The target is a GCN5 family acetyltransferase from Paenibacillaceae, or possibly one domain of it. The site combines an exposed stretch of helix and loop with aromatic side chains and several acidic residues. The binder is a 63-residue helical minibinder. All structures and binding outcomes here come from prediction, and none has been measured in an assay.

Target sequence: MNHLKLVKPHLDLKNEYLSFYQEWIESGEDLVPWVIGRDPNDFEDMLKLLDDHKMGVGLTEGWVSDSTFWLVDDSDRVLGAVNIRHQLSEFLLNAGGHIGYGIRPSERGKGYATTLLKLSLGETKKLGIEEVLVVCDAWNTASEKVILKNGGRADKVYIEADGNVIKRYWIIKNV

Starting binder: MELTEERKELIIKVLRAVYLAEEPPPEEAHEAQKTLRKLRKMSLEEFKEVIKENDWEELIKKL

Each round makes substitutions in the parent sequence, meaning the best design so far.

## Round 1: Leu20Gln/Pro25Ser/His30Tyr

Binder Leu20, in helix 1, rests against target Leu31 and Gly37. Pro25, in the following loop, touches target Thr60. His30, in helix 2, lies against target Phe91 and hydrogen-bonds to Glu160. The predicted effect of these substitutions on binding is a reduction.

Gln20 and Ser25 only graze the target, and binder Arg16 loses backbone hydrogen bonds. Tyr30 keeps the histidine's partners and adds Ala95. Looser packing may be responsible, but no single substitution can be blamed.

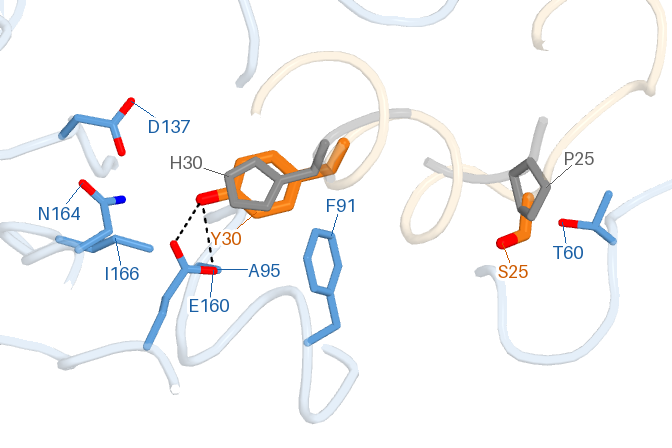
His30Tyr and Pro25Ser near target Thr60, Phe91 and Glu160, with old side chains gray, new ones orange and target residues blue. Only one of the repeated predictions is pictured each time, with dashes for its possible hydrogen bonds; only those that persist from model to model count as bonds in the text.

## Round 2: His30Tyr

Here only His30, the partner of target Phe91 and Glu160, changes. The mutant should bind far less avidly than the parent sequence.

It has no reliable placement on the target. Tyrosine's extra length may be awkward, but it was accommodated in round 1, so size alone cannot explain this.

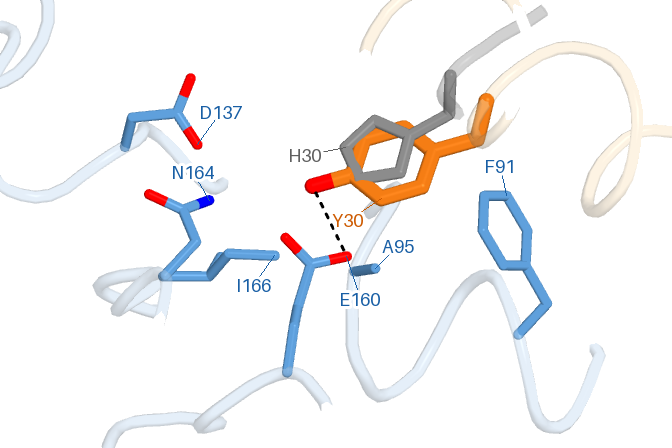
His30Tyr with target Phe91, Ala95 and Glu160.

## Round 3: Arg16Trp

Consider Arg16Trp in helix 1, where the arginine hydrogen-bonds to the backbone of target Trp24, Ile25 and Glu29. Predicted affinity is sharply lowered.

No dependable complex emerges. Arginine can donate hydrogen bonds to several carbonyls at once, which a rigid indole with a single donor probably cannot reproduce.

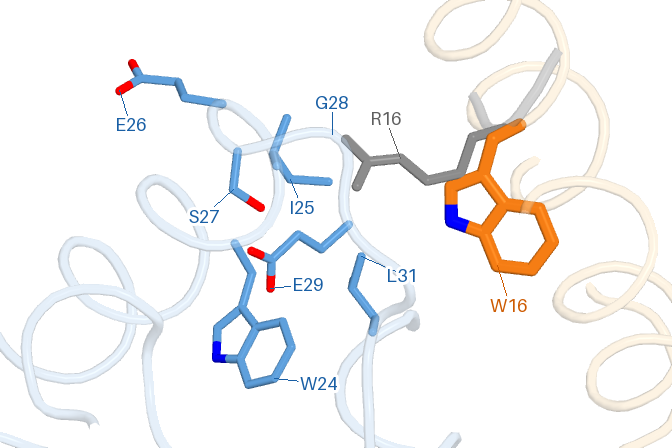
Arg16Trp, overlaid on the parent's pose, with target Trp24, Ile25 and Glu29.

## Round 4: Arg40Tyr

Binder Arg40, in helix 2, forms a salt bridge with target Asp30 and a hydrogen bond to the Gly28 backbone. The computed effect of Arg40Tyr on binding is a large reduction.

The binder's position becomes uncertain. This acidic loop likely needs the positive charge that tyrosine lacks.

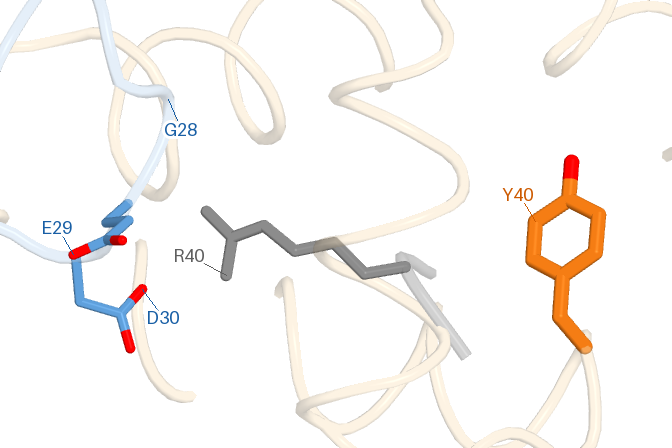
Arg40Tyr, overlaid on the parent's pose, with target Gly28, Glu29 and Asp30.

## Round 5: Leu20Gln/Pro25Ser/Gln33Phe

Leu20 and Pro25 touch target Leu31, Gly37 and Thr60, while Gln33, in helix 2, meets Asp30 and hydrogen-bonds to the Leu31 backbone. This mutant is expected to bind less avidly than the parent sequence.

The binder shifts. Phe33 contacts Asp30, Leu31 and Trp34 without the hydrogen bond, Gln20 disengages, and Ser25 makes only glancing contact. New contacts from binder Ile12, Val18 and Tyr19 apparently do not compensate.

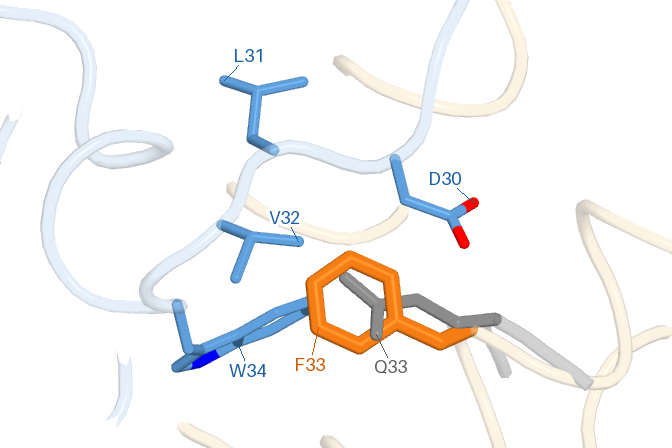
Gln33Phe with target Asp30, Leu31, Val32 and Trp34.

## Round 6: His30Asp

Consider His30Asp, which replaces the ring that meets target Phe91 and Glu160. Modelled affinity is greatly lowered.

No convincing binding mode remains. Aspartate offers little surface to Phe91 and would put a negative charge beside Glu160, both plausible penalties.

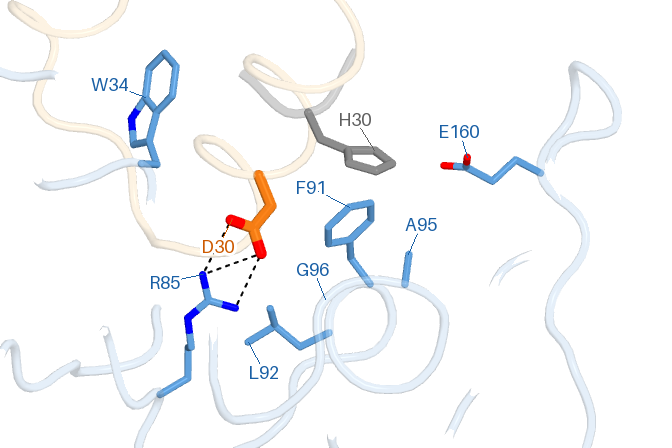
His30Asp with target Phe91, Ala95 and Glu160.

## Round 7: Glu27Lys

Binder Glu27, near the start of helix 2, leans on target Phe91. The predicted effect of Glu27Lys on binding is an improvement, and the mutant becomes the parent sequence.

Lys27 touches the same ring and forms no salt bridge. Binder Pro25 moves from Thr60 to Gly62 and Trp63, and Pro26 trades Trp34 for Phe91. The contacts give no clear explanation, though a positive charge may better suit this acidic site.

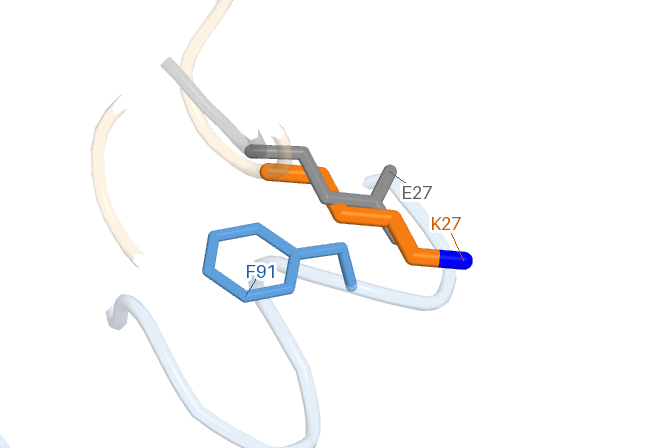
Glu27Lys with target Phe91.

## Round 8: His30Tyr

His30 still meets target Phe91 and Glu160 in the Lys27 background. The His30Tyr mutant should bind less avidly than this parent sequence.

Tyr30 keeps both partners, including the hydrogen bond, but binder Arg37 loses contact with target Trp139. The cost may lie in a small displacement of helix 2.

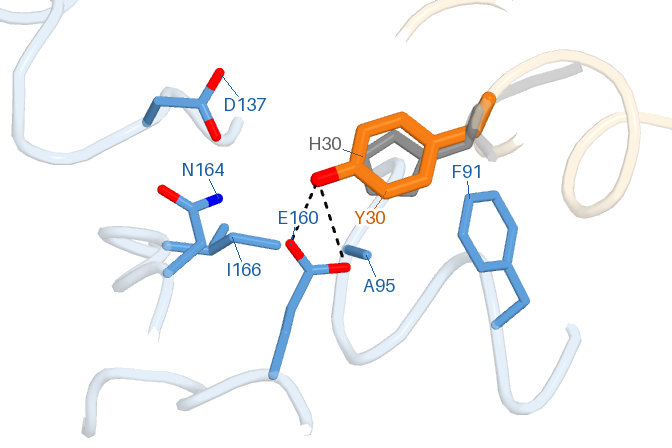
His30Tyr with target Phe91, Glu160 and Ile166.

## Round 9: Gln33Leu/Arg37Lys/Arg40Glu

Consider three substitutions along helix 2. Gln33 hydrogen-bonds to the target's Leu31 backbone, Arg37 touches Trp139, and both arginines pair with Asp30. Predicted affinity is lowered substantially.

The complex cannot be placed with confidence. Leu33 cannot make the side-chain hydrogen bond, and Glu40 would repel Asp30, but their separate costs are unknown.

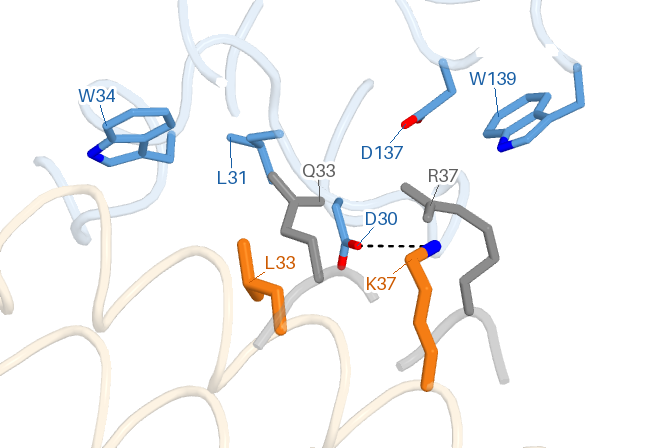
Gln33Leu and Arg37Lys with target Asp30, Leu31, Asp137 and Trp139.

## Round 10: Pro24Trp/Lys27Thr/Arg40Asp

Binder Pro24, in the loop, touches target Trp34, Lys27 touches Phe91, and Arg40 engages Gly28 and Asp30. The modelled effect of these substitutions on binding is a large reduction.

No trustworthy pose is found. Charge reversal at position 40 is a suspect, as in round 9, although losing the proline or lysine could also matter.

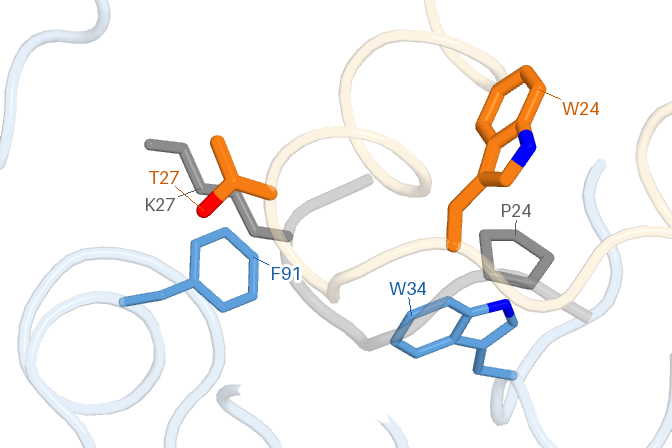
Pro24Trp and Lys27Thr with target Trp34 and Phe91.

## Round 11: Pro25Ser

Binder Pro25 now sits against target Gly62 and Trp63. The Pro25Ser mutant is expected to bind less avidly than the parent sequence.

Ser25 merely brushes Glu61 and Trp63, and binder Tyr19 leaves Trp34, although Pro24 gains a backbone hydrogen bond to Trp63. Proline probably supplies both nonpolar surface and loop stiffness, which may also bear on rounds 1 and 5.

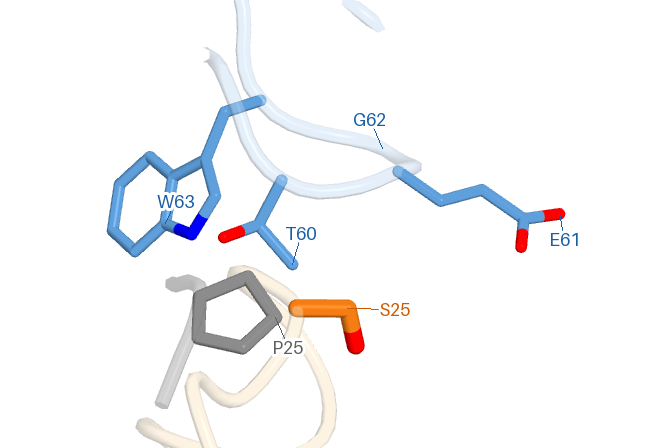
Pro25Ser with target Thr60, Glu61, Gly62 and Trp63.

## Round 12: Pro24Gly

Consider Pro24Gly, which removes the ring lying against target Trp34. Computed affinity is steeply lowered.

The binder has no well-defined position. Glycine gives up the contact and frees the backbone. Since the variant carrying Trp24 also fared poorly, proline's shape may matter more than bulk.

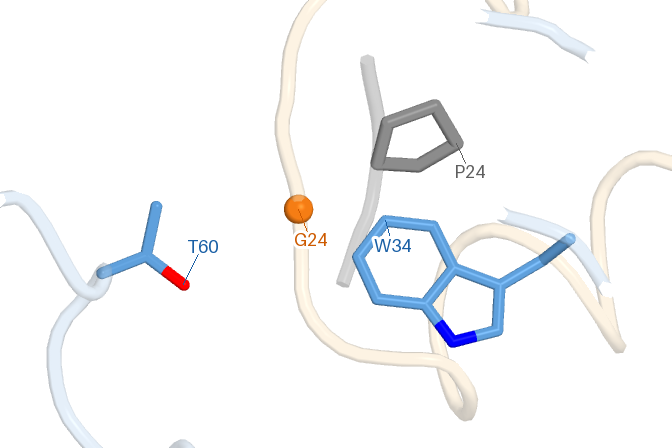
Pro24Gly with target Trp34 and Thr60.

## Round 13: Leu20Gln

Binder Leu20 contacts target Leu31, Trp34 and Gly37. The predicted effect of Leu20Gln on binding is an improvement, and it is carried forward.

Gln20 stays against Trp34 and Gly37 and hydrogen-bonds to the backbone of Trp34 and Arg38. Binder Ala32 also reaches Trp34, while Arg16 releases Ile25 and Gly28. The amide likely satisfies exposed backbone groups that leucine could only cover. It made no such bonds in rounds 1 and 5, so the benefit seems to depend on the surrounding sequence.

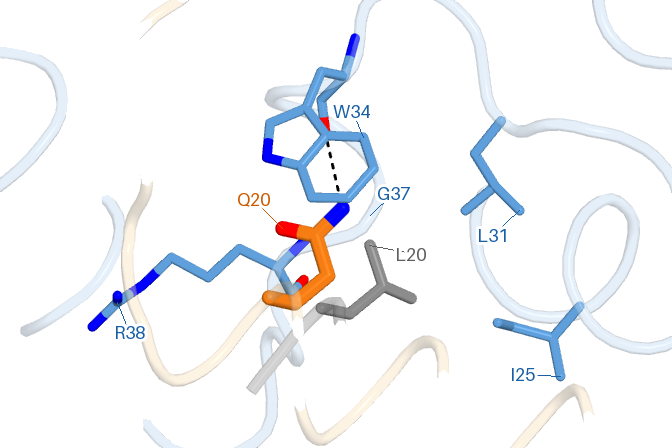
Leu20Gln with target Leu31, Trp34, Gly37 and Arg38.

## Round 14: Gln33Phe

Binder Gln33 lies against target Asp30 and Trp34 and hydrogen-bonds to the Leu31 backbone. The Gln33Phe mutant should bind less avidly than the parent sequence.

Phe33 spreads across Asp30, Leu31, Val32 and Trp34. The broader nonpolar contact apparently does not repay the lost hydrogen bond.

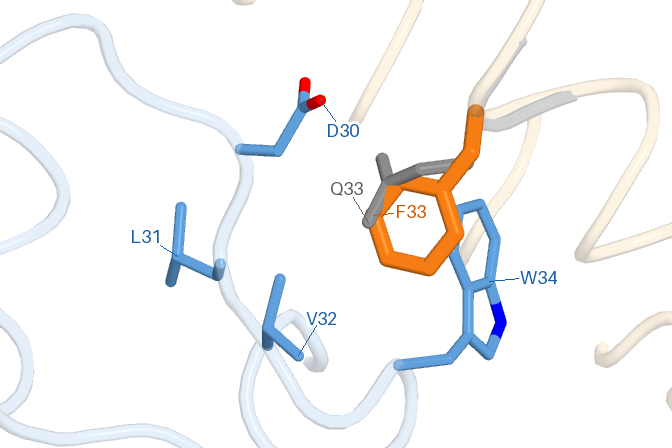
Gln33Phe with target Asp30, Leu31, Val32 and Trp34.

## Round 15: Lys27Glu/His30Tyr/Gln33Phe

Consider changing Lys27 and His30, which share target Phe91, together with Gln33, the partner of the Leu31 backbone. Predicted affinity is lowered by a wide margin.

No reliable complex results. Each substitution goes in a direction that was unfavorable alone, and their costs may accumulate.

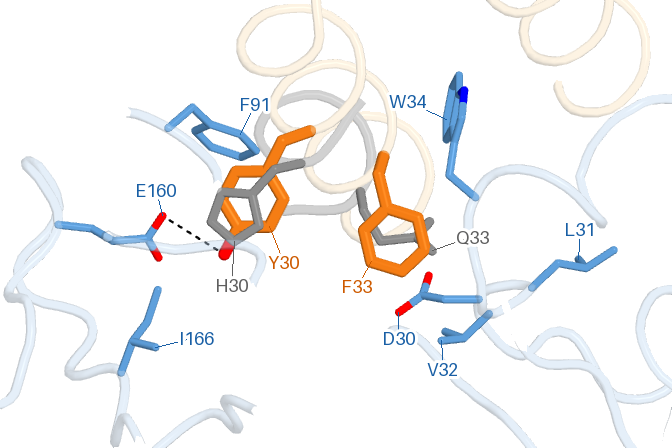
His30Tyr and Gln33Phe with target Leu31, Trp34, Phe91 and Glu160.

## Round 16: Glu23Trp/His30Tyr/Phe47Ile

Binder Glu23, in the loop, forms a salt bridge with target Arg38. His30 meets Phe91 and Glu160, and Phe47, in helix 3, has no lasting target contact. The modelled effect on binding is an improvement, and all three substitutions enter the parent sequence.

Trp23 gives up the salt bridge but nestles among Trp34, Val35, Leu49, His53 and Trp63, with a backbone hydrogen bond to Thr60. The binder shifts, bringing its Ile11, Ile12 and Leu15 against target Ile25 or Gly28, while Gln20 leaves Trp34. Tyr30 keeps the histidine's partners, and Ile47 stays off the interface. Burial of the indole is the likeliest source of the gain, though no variant isolates it.

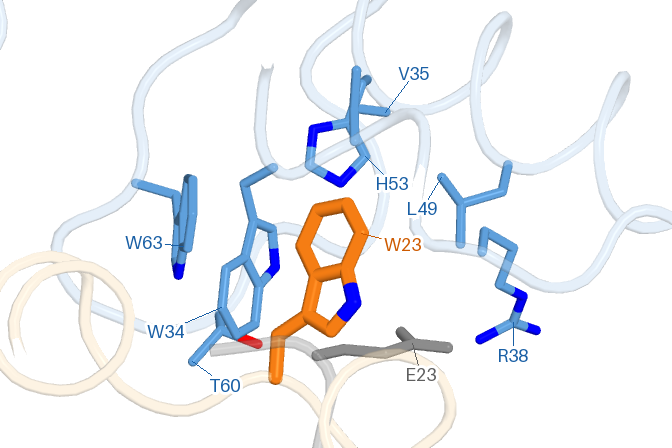
Glu23Trp with target Trp34, Val35, Arg38, Leu49, His53 and Trp63.

## Round 17: Arg37Lys

Binder Arg37 rests on target Trp139 and forms salt bridges with Asp30 and Asp137. The Arg37Lys mutant should bind about as avidly as the parent sequence, which is retained.

Lys37 keeps Trp139 and Asp30 but loses Asp137, suggesting that this last bridge is dispensable. Lysine here is therefore unlikely to explain round 9 by itself.

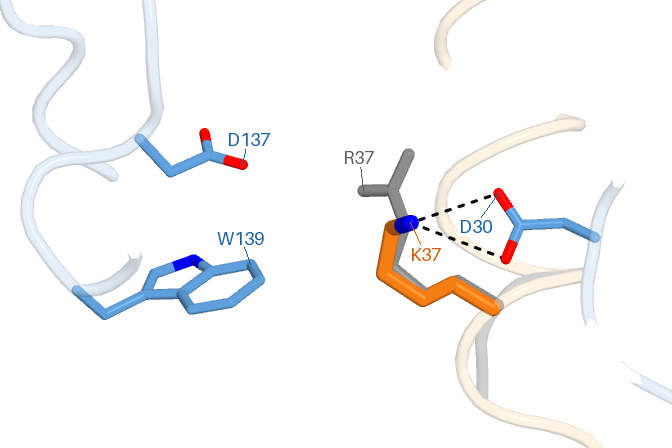
Arg37Lys with target Asp30, Asp137 and Trp139.

## What the target asks of a binder

The best design comes from round 16 and carries Leu20Gln/Glu23Trp/Glu27Lys/His30Tyr/Phe47Ile. It is predicted to bind far better than the starting binder, with a confidently modelled interface.

Final binder: MELTEERKELIIKVLRAVYQAEWPPPKEAYEAQKTLRKLRKMSLEEIKEVIKENDWEELIKKL

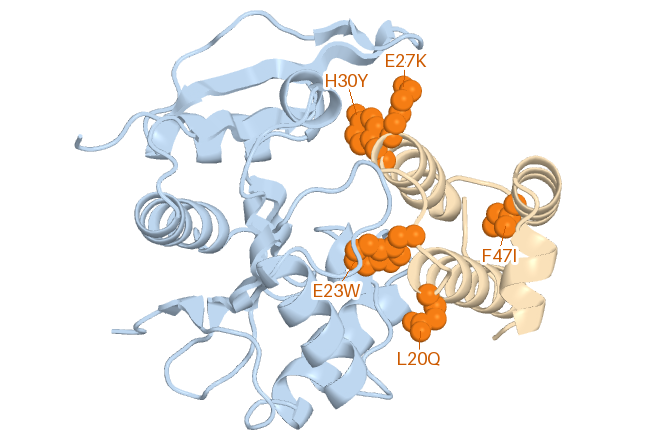
The final complex, with the target pale blue, the binder pale orange and side chains that differ from the start as orange spheres.

The predictions favor a design with tryptophan at binder position 23, in the pocket bounded by target Trp34 and Trp63, followed by prolines at 24 and 25. They also favor side chains that hydrogen-bond to exposed target backbone: Gln33 to Leu31, and Gln20, finally, to Asp39.

Positive charge suits the acidic surface. In the final complex, binder Arg16 pairs with target Asp39, Arg40 with Glu29, Lys34 with Glu160 and Asp162, and Arg37 with Asp30 and Asp137, although lysine serves about equally at 37. Beside target Phe91, position 27 prefers lysine to glutamate. Position 30 appears to need a ring that can hydrogen-bond to Glu160, with histidine ahead of tyrosine whenever the two are compared alone.

The predictions argue against acids at 27, 30 or 40, against glycine at 24 or serine at 25, and against aromatic replacements for Arg16, Gln33 or Arg40. Bulk appears useful where a pocket can receive it, and costly where it displaces a bond to the target's backbone.